Side-chain swaps in a minibinder designed against SecB

The target is the bacterial protein-export chaperone SecB: MAENEVQVALQRIYVKDVSFESPNPVDSFSQQWKPQINVEMQTKNRLVADSVYEVSLEMTITAKNNDKSAFVIEVEQAGIFTIKGLEGEQLNRLIGTFCLNILFPYLRETVDSLCLKGSFPPLVLAPINFDQLYDQRGQKEEGQ

The starting design is a 71-residue minibinder: GEEEEVQEEVQELVQEAIPIVLLAVQNGADRNVKLKRRVGPDYEVEVEAEAEIPDPNTLKINVEVEVTRLQ

Here is the predicted structure of the unmutated complex.
Amino acid sequence: MAENEVQVALQRIYVKDVSFESPNPVDSFSQQWKPQINVEMQTKNRLVADSVYEVSLEMTITAKNNDKSAFVIEVEQAGIFTIKGLEGEQLNRLIGTFCLNILFPYLRETVDSLCLKGSFPPLVLAPINFDQLYDQRGQKEEGQ
Amino acid sequence: GEEEEVQEEVQELVQEAIPIVLLAVQNGADRNVKLKRRVGPDYEVEVEAEAEIPDPNTLKINVEVEVTRLQ
């Protein structure tokens, strides 16, 4: 029997939600570009059927220039994964590492595409090692 | 002109700063990085970036740009 065998299958990748707003484009394009940029990335998952999970990676990007909003981007990148043979912490880790490593390149491309469609420079986020981020969650590091 | 050069440098520094702080937070450090570049005789661009993991499911990055006229 292969009852202890871990099985992970990606069933579908999709953008679940996306928005782009550029409320002050003339100001953004006519003024010196010296923005404040805030990026927040959050992860979510839910069981949608037996052994089937929707995993999502949501990013919100806010750019202000000269105290005025330049753009707001929201993207929720999702995937449907079948995951068998894992429970508890090992399941949480697989979702928080393997699944996110698959979703992130799609999220990054969508964000950069939206920036370009708004005539803004792309963000060009570096690759993220979600295994290392998972290990850092819940830990505090003293200043260095 | 000079304004275009300043804007090019702003974009370059922002794109340079973000990977630095992402790498730092992935290695268990909360990082604040500050990059400065002189643009011609008249300007200096400064970019400050910070990354943190406030909870298990959240990563935050903040980037701030300053442009200063030199004497």
């Amino acid at each position: 029997m292969a009852e202890n065998e871990v099985q992970v299958a990606l069933q579908r990748i999709y953008v679940k939600d996306v928005s782009f707003e550029s409320p002050n484009p003339v100001d953004s394009f006519s003024q010196q570009w010296k923005p404040q940029i805030n990026v927040e990335m959050q992860t979510k998952n839910r069981l949608v059927a037996d052994s089937v999970y929707e995993v999502s990676l949501e990013m919100t990007i806010t750019a202000k220039n000269n105290d005025k909003s330049a753009f707001v981007i929201e993207v929720e990148q999702a995937g449907i994964f079948t995951i068998k043979g894992l429970e508890g912490e090992q399941l949480n880790r697989l979702i928080g590492t393997f699944c996110l490593n698959i979703l992130f390149p799609y999220l990054r491309e969508t964000v950069d595409s939206l920036c370009l469609k708004g005539s803004f420079p792309p963000l060009v986020l570096a690759p993220i090692n979600f295994d290392q981020l998972y290990d850092q969650r819940g830990q505090k590091e003293e200043g260095q | 002109g000079e304004e275009e050069e300043v804007q090019e440098e702003v974009q370059e520094l922002v794109q340079e700063a973000i990977p630095i702080v992402l790498l730092a937070v992935q290695n268990g450090a909360d990082r604040n990085v500050k990059l400065k570049r002189r643009v011609g005789p008249d300007y200096e661009v400064e970019v400050e970036a910070e990354a943190e993991i406030p909870d298990p499911n959240t990563l935050k990055i903040n980037v701030e740009v300053e442009v200063t006229r030199l004497q």

The binder's third strand pairs, backbone to backbone, with target residues Pro35 to Thr43. Its first helix reaches target Trp33 and the loop from Pro121 to Asn129, while a binder loop meets Leu133 and Arg137 on a target helix. All structures and outcomes here are model predictions, and experiments might show something different. Each step makes one or more swaps in the parent, the best design up to that point.

Step 1. Gln26→Leu/Leu59→Glu/Glu64→Phe alters the binder's helix and strand. Gln26 hydrogen-bonds to the backbone of target Asn129 and touches Leu133, while Leu59 and Glu64 rest against target Met41 and Gln36, respectively. The variant's predicted binding falls far short of the parent's. The pose shifts, and Leu26 meets target Ile128 but cannot make the hydrogen bond. Glu59 keeps only its backbone pairing with Met41, and Phe64 still touches Gln36. The lost bond and a charge beside nonpolar Met41 are both plausible causes.

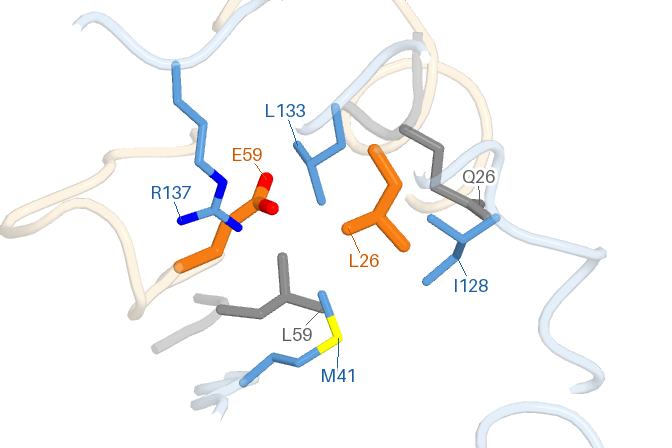
Gln26→Leu/Leu59→Glu near target Met41, Ile128, Leu133 and Arg137, with the old binder laid onto the new pose (old side chains gray, new ones orange, target residues blue). Dashes in these pictures mark polar contacts in a single prediction; the text follows the consensus of the predictions, so the two can differ.

Step 2. Gln7→Gly/Ala29→Phe replaces a helix residue lying against target Trp33 and a loop residue with no lasting target contact. Engineered into the parent, the pair leaves modelled binding about the same. Neither new residue holds a contact, though binder Ile53 gains a backbone hydrogen bond to target Lys140. The Gln7 contact appears dispensable, and the starting design remains the parent.

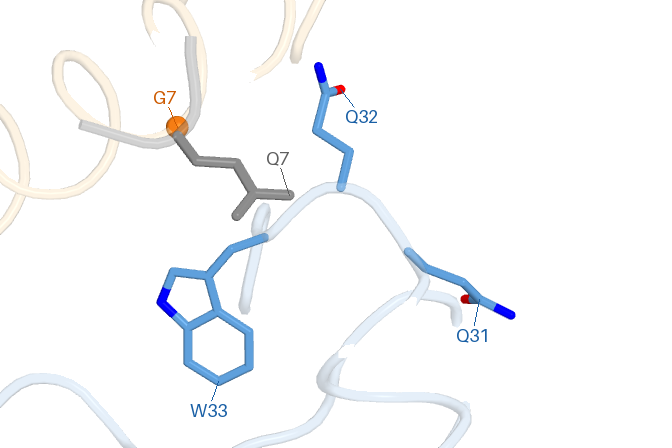
Gln7→Gly beside target Gln31, Gln32 and Trp33.

Step 3. Val67→Asn changes a strand residue that sits against target Gln32 and Lys34. If the binder takes on this swap, its engagement with the target is expected to be impaired. Asn67 only grazes those residues, and binder Arg31 comes near the like-charged target Lys140. Valine favors strands and can lie along the aliphatic parts of long side chains, which polar asparagine probably does less well.

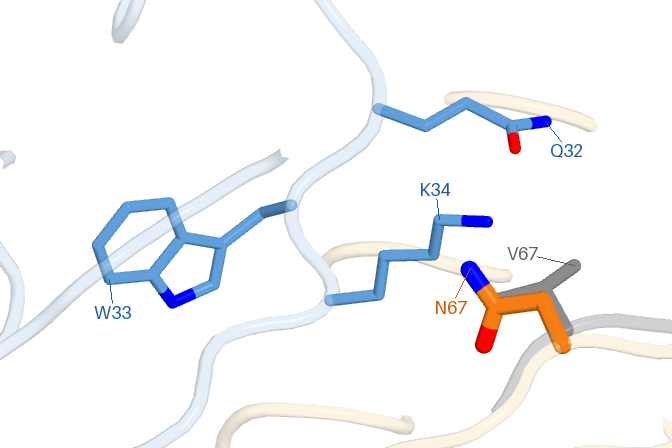
Val67→Asn beside target Gln32, Trp33 and Lys34.

Step 4. Val14→Ile/Pro56→Ile involves a helix residue without steady target contact and a loop residue that touches target Arg137 and hydrogen-bonds to it through the backbone. With both introduced, predicted affinity rises, and the variant becomes the parent. Ile14 reaches target Pro35, binder Ile18 now meets target Leu125, and Ile56 keeps proline's interactions with Arg137. Fuller nonpolar packing along the helix is a likely reason, although neither swap is tested alone.

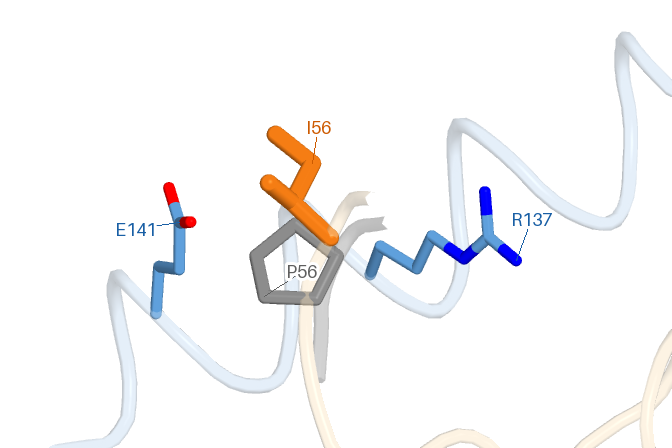
Pro56→Ile beside target Arg137 and Glu141.

Step 5. Gln15→Asn/Ile61→Glu/Val63→Trp alters one helix and two strand positions. Gln15 brushes target Pro122 to Val124, Ile61 pairs with and leans on target Val39, and Val63 pairs with target Ile37. The variant is predicted to bind far worse than the parent. It has no reliable placement on the target, so its contacts cannot be read. A charge beside Val39 or a bulky indole at position 63 could disrupt the strand pairing, but the swaps cannot be separated.

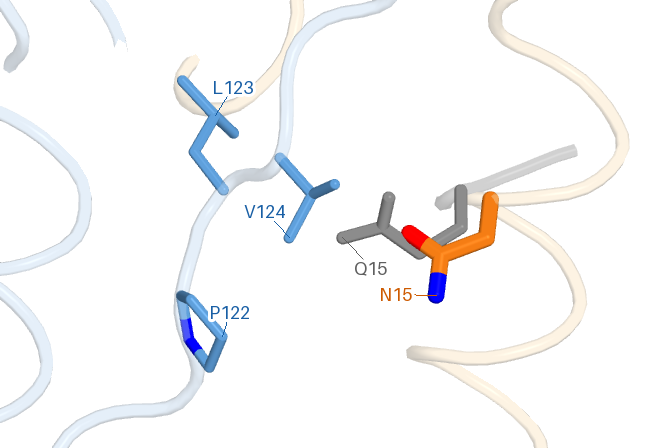
Gln15→Asn near target Pro122, Leu123 and Val124, with the variant laid onto the earlier design's pose.

Step 6. In Gln11→Glu/Gly28→Ser, the old glutamine touches target Pro121 and hydrogen-bonds to the backbone of Pro122, while the loop glycine skims target Gln136. Built into the parent, these swaps loosen computed binding. Glu11 stays against Pro121 but loses the hydrogen bond, and Ser28 forms one with Gln136. Unlike glutamine, a charged glutamate cannot donate to a backbone carbonyl, which may explain the decline. Losing glycine's flexibility could also contribute.

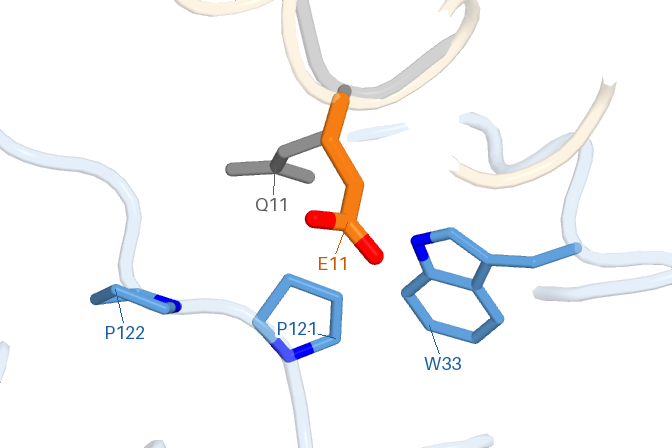
Gln11→Glu beside target Trp33, Pro121 and Pro122.

Step 7. Asn62→Thr replaces a strand residue that hydrogen-bonds to target Asn38. If the binder adopts it, predicted engagement is preserved. Thr62 makes the bond as well, suggesting that a hydroxyl can stand in for the amide here. The parent keeps Asn62.

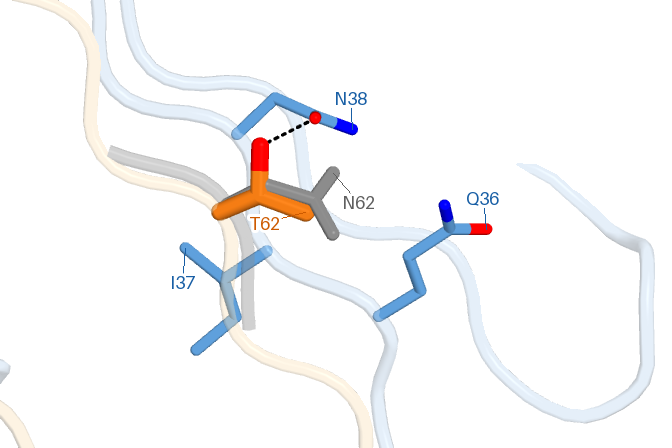
Asn62→Thr across from target Gln36, Ile37 and Asn38.

Step 8. Val10→Met/Ile56→Asp changes a helix residue against target Trp33 and the loop residue against target Arg137. With the pair introduced, modelled affinity holds steady. Met10 spans Trp33 and Lys34, and Asp56 trades the backbone hydrogen bond for a salt bridge with Arg137. Meanwhile binder Ile14 and Leu22 lose touch with target Pro35 and Ile128, respectively. Gains and losses may cancel, and neither swap is kept.

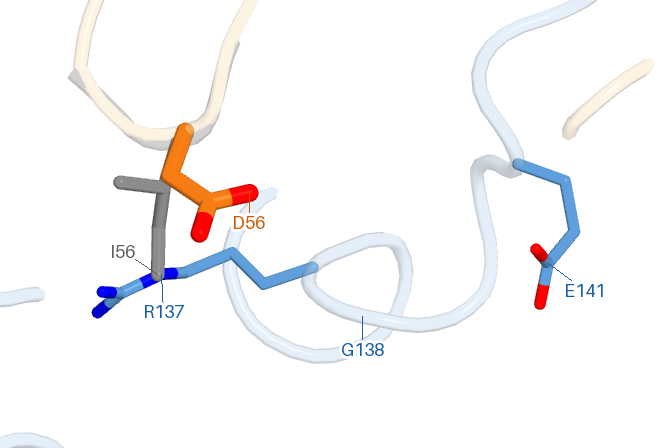
Ile56→Asp near target Arg137, Gly138 and Glu141.

Step 9. Ile14→Val/Leu59→Gln/Val63→Ala alters the residues lying against target Pro35 and Met41 and the one paired with target Ile37. In the prediction, this variant underperforms the parent by a wide margin. Val14 no longer reaches Pro35, although Gln59 still touches Met41 and both strand positions keep their backbone pairing. Binder Gln26 loses its bond to target Asn129, and binder Val67 leaves target Gln32. The combined loss of hydrophobic bulk probably weakens packing in a way that backbone pairing cannot offset.

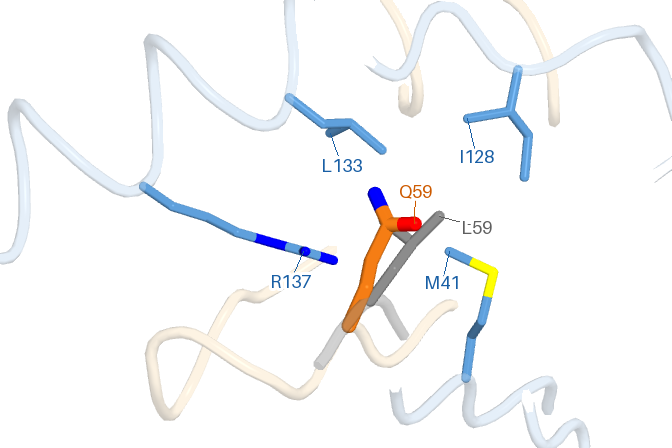
Leu59→Gln near target Met41, Ile128, Leu133 and Arg137.

Step 10. Asp30→Glu/Ile53→Met/Lys60→Val changes two loop residues and one strand residue. Asp30 has no stable target contact, Ile53 touches target Leu133 and makes a backbone hydrogen bond to Lys140, and Lys60 lies along target Glu40. Placed in the parent, the swaps tighten predicted binding, and all are carried forward. Glu30 stays clear of the target, Met53 retains Leu133, and Val60 only brushes target Asn38 to Glu40. These contacts do not explain the gain. Valine may steady the strand, and it may help that binder Arg31 no longer sits near Lys140.

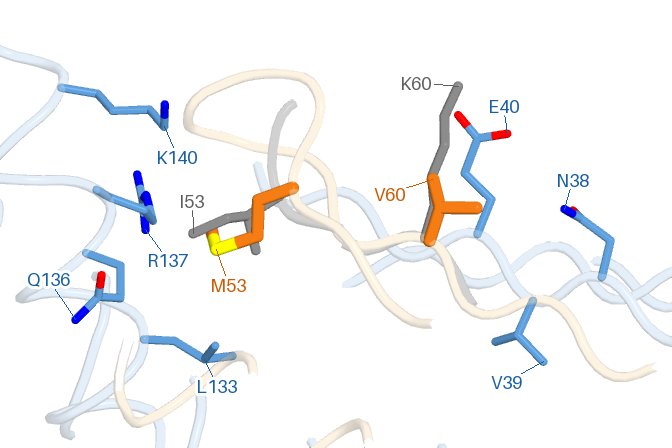
Ile53→Met/Lys60→Val with target Asn38 to Glu40, Leu133, Gln136, Arg137 and Lys140.

Step 11. Ala24→Leu enlarges a helix residue that has no regular contact with the target. If the binder takes it on, its modelled engagement weakens. Leu24 does not reach the target either, and binder Val60 settles against target Glu40, so the interface offers no clear explanation. The larger side chain may crowd the binder's own fold.

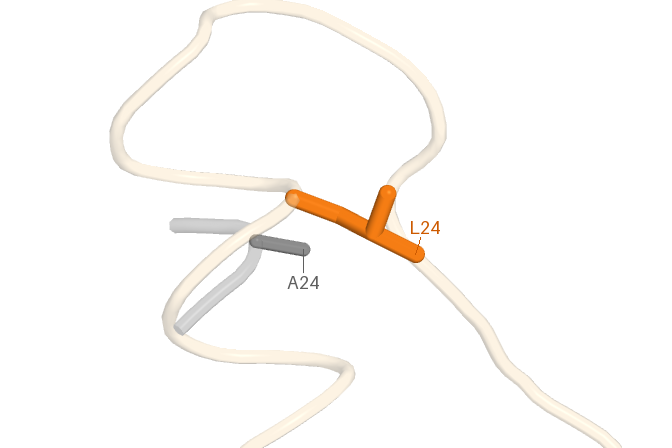
Ala24→Leu, with no target residue close enough to be drawn.

Step 12. Pro19→Ala replaces a helix residue resting on target Ala126. With this swap, computed affinity rises, and the variant becomes the parent. Ala19 makes only glancing contact with Ala126. Binder Gln11 gains a hydrogen bond to target Trp33, while binder Gln7 loses one to that residue's backbone. Proline lacks the amide hydrogen that a helix uses, so alanine probably allows a more regular helix that seats better.

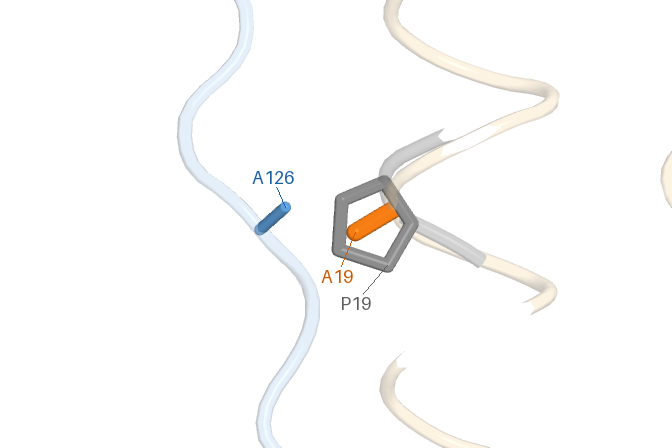
Pro19→Ala beside target Ala126.

Step 13. In Val6→Ile/Ile14→Leu/Ile61→Lys, the old Val6 grazes target Gln32, Ile14 sits against target Pro35 and Ile37, and Ile61 pairs with target Val39. The variant's predicted binding is far poorer than the parent's. No dependable pose emerges. The helix swaps are chemically mild, so suspicion falls on Lys61. As in step 5, a charge enters a nonpolar neighborhood, though again other swaps accompany it.

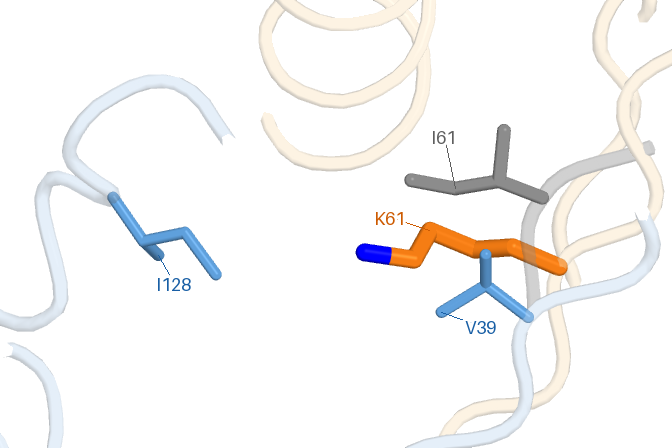
Ile61→Lys near target Val39 and Ile128.

Step 14. Met53→Ile/Ile56→Pro restores two starting loop residues. In the parent, Met53 touches target Leu133 and Arg137, and Ile56 also lies against Arg137. Engineered together, the swaps preserve predicted binding and are not kept. Ile53 touches Arg137 but not Leu133, and Pro56 keeps the backbone hydrogen bond to Arg137 while resting on target Glu141. This suggests that the gains in steps 4 and 10 owe more to the other swaps made there.

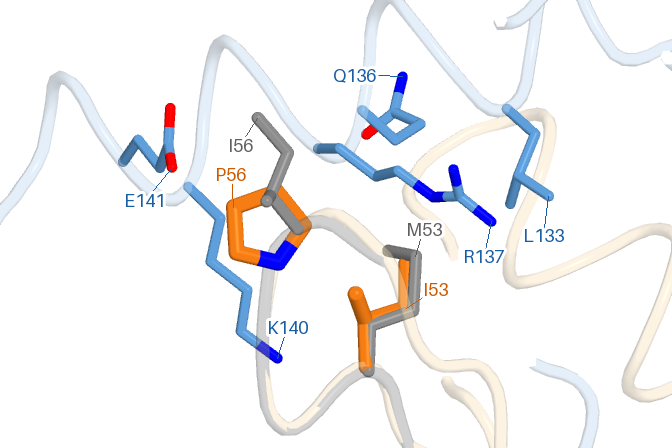
Met53→Ile/Ile56→Pro near target Leu133, Gln136, Arg137, Lys140 and Glu141.

Step 15. Leu22→Ile/Met53→Ile/Asp55→Ser alters a helix residue against target Ile128, the same methionine, and a loop residue that skims target Arg137. If the binder takes on all three, engagement is expected to stay about the same. Ile22 and Ser55 behave like their predecessors, and Ile53 again touches Arg137. Binder Gln26 gains a hydrogen bond to target Gln132, while binder Val25 loses target Leu133. These positions seem to tolerate modest changes, and the parent stands.

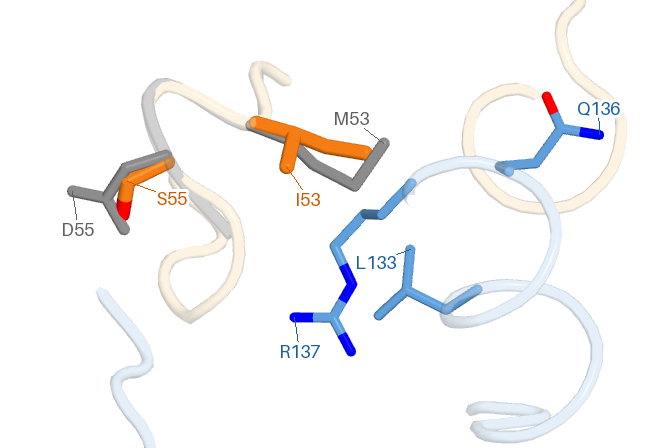
Met53→Ile/Asp55→Ser near target Leu133, Gln136 and Arg137.

Step 16. Ile61→Leu changes the strand residue paired with target Val39. With it introduced, predicted affinity holds level. Leu61 keeps the pairing and adds side-chain contact with Val39, but binder Val10, Gln11 and Ile14 lose interactions with target Trp33, Pro122 and Ile37, respectively. The position apparently accepts either aliphatic isomer, and the parent keeps Ile61.

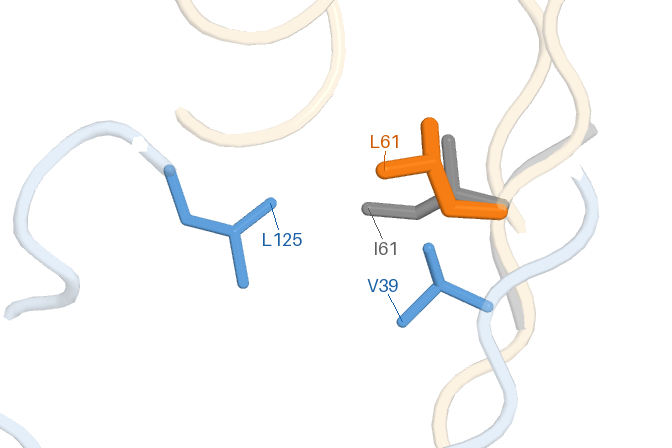
Ile61→Leu near target Val39 and Leu125.

The best design overall comes from step 12 and carries Val14→Ile/Pro19→Ala/Asp30→Glu/Ile53→Met/Pro56→Ile/Lys60→Val. It is predicted to bind far better than the start, with a confidently modelled interface.

Its sequence is: GEEEEVQEEVQELIQEAIAIVLLAVQNGAERNVKLKRRVGPDYEVEVEAEAEMPDINTLVINVEVEVTRLQ

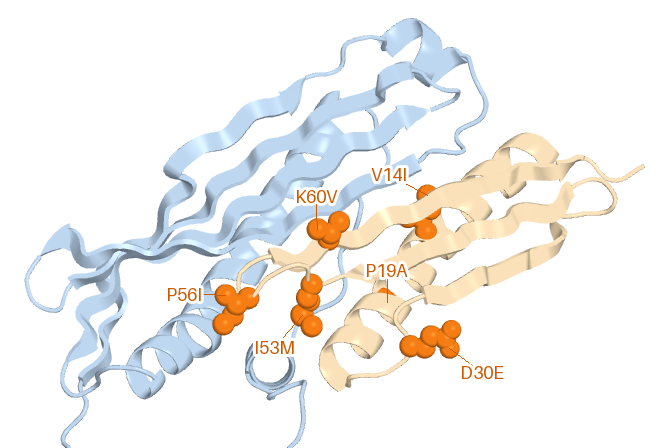
The whole final complex, with the target pale blue, the binder pale orange and the side chains that differ from the start as orange spheres.

The predictions favor a binder that pairs a strand with SecB Pro35 to Thr43 and keeps aliphatic side chains at positions 59, 61, 63, 65 and 67. Leucine or isoleucine serves at 61, and asparagine or threonine at 62 can hydrogen-bond to target Asn38. On the helix, they favor alanine over proline at 19 and a nonpolar face in which Val10, Ile14, Ile18, Leu22 and Val25 cover target Trp33, Pro35, Ile37, Leu123, Leu125, Ile128 and Leu133. Glutamines at 11 and 26 supply hydrogen bonds to the target backbone at Pro122 and Asn129. Binder positions 53 to 56, near target Arg137, appear permissive.

The predictions disfavor asparagine at 67 and leucine at 24, each tested alone. On the less certain evidence of combined swaps, they also argue against charge at 61, polar or charged residues at 59, much larger or smaller side chains at 63, and loss of the glutamine amides at 11 and 26.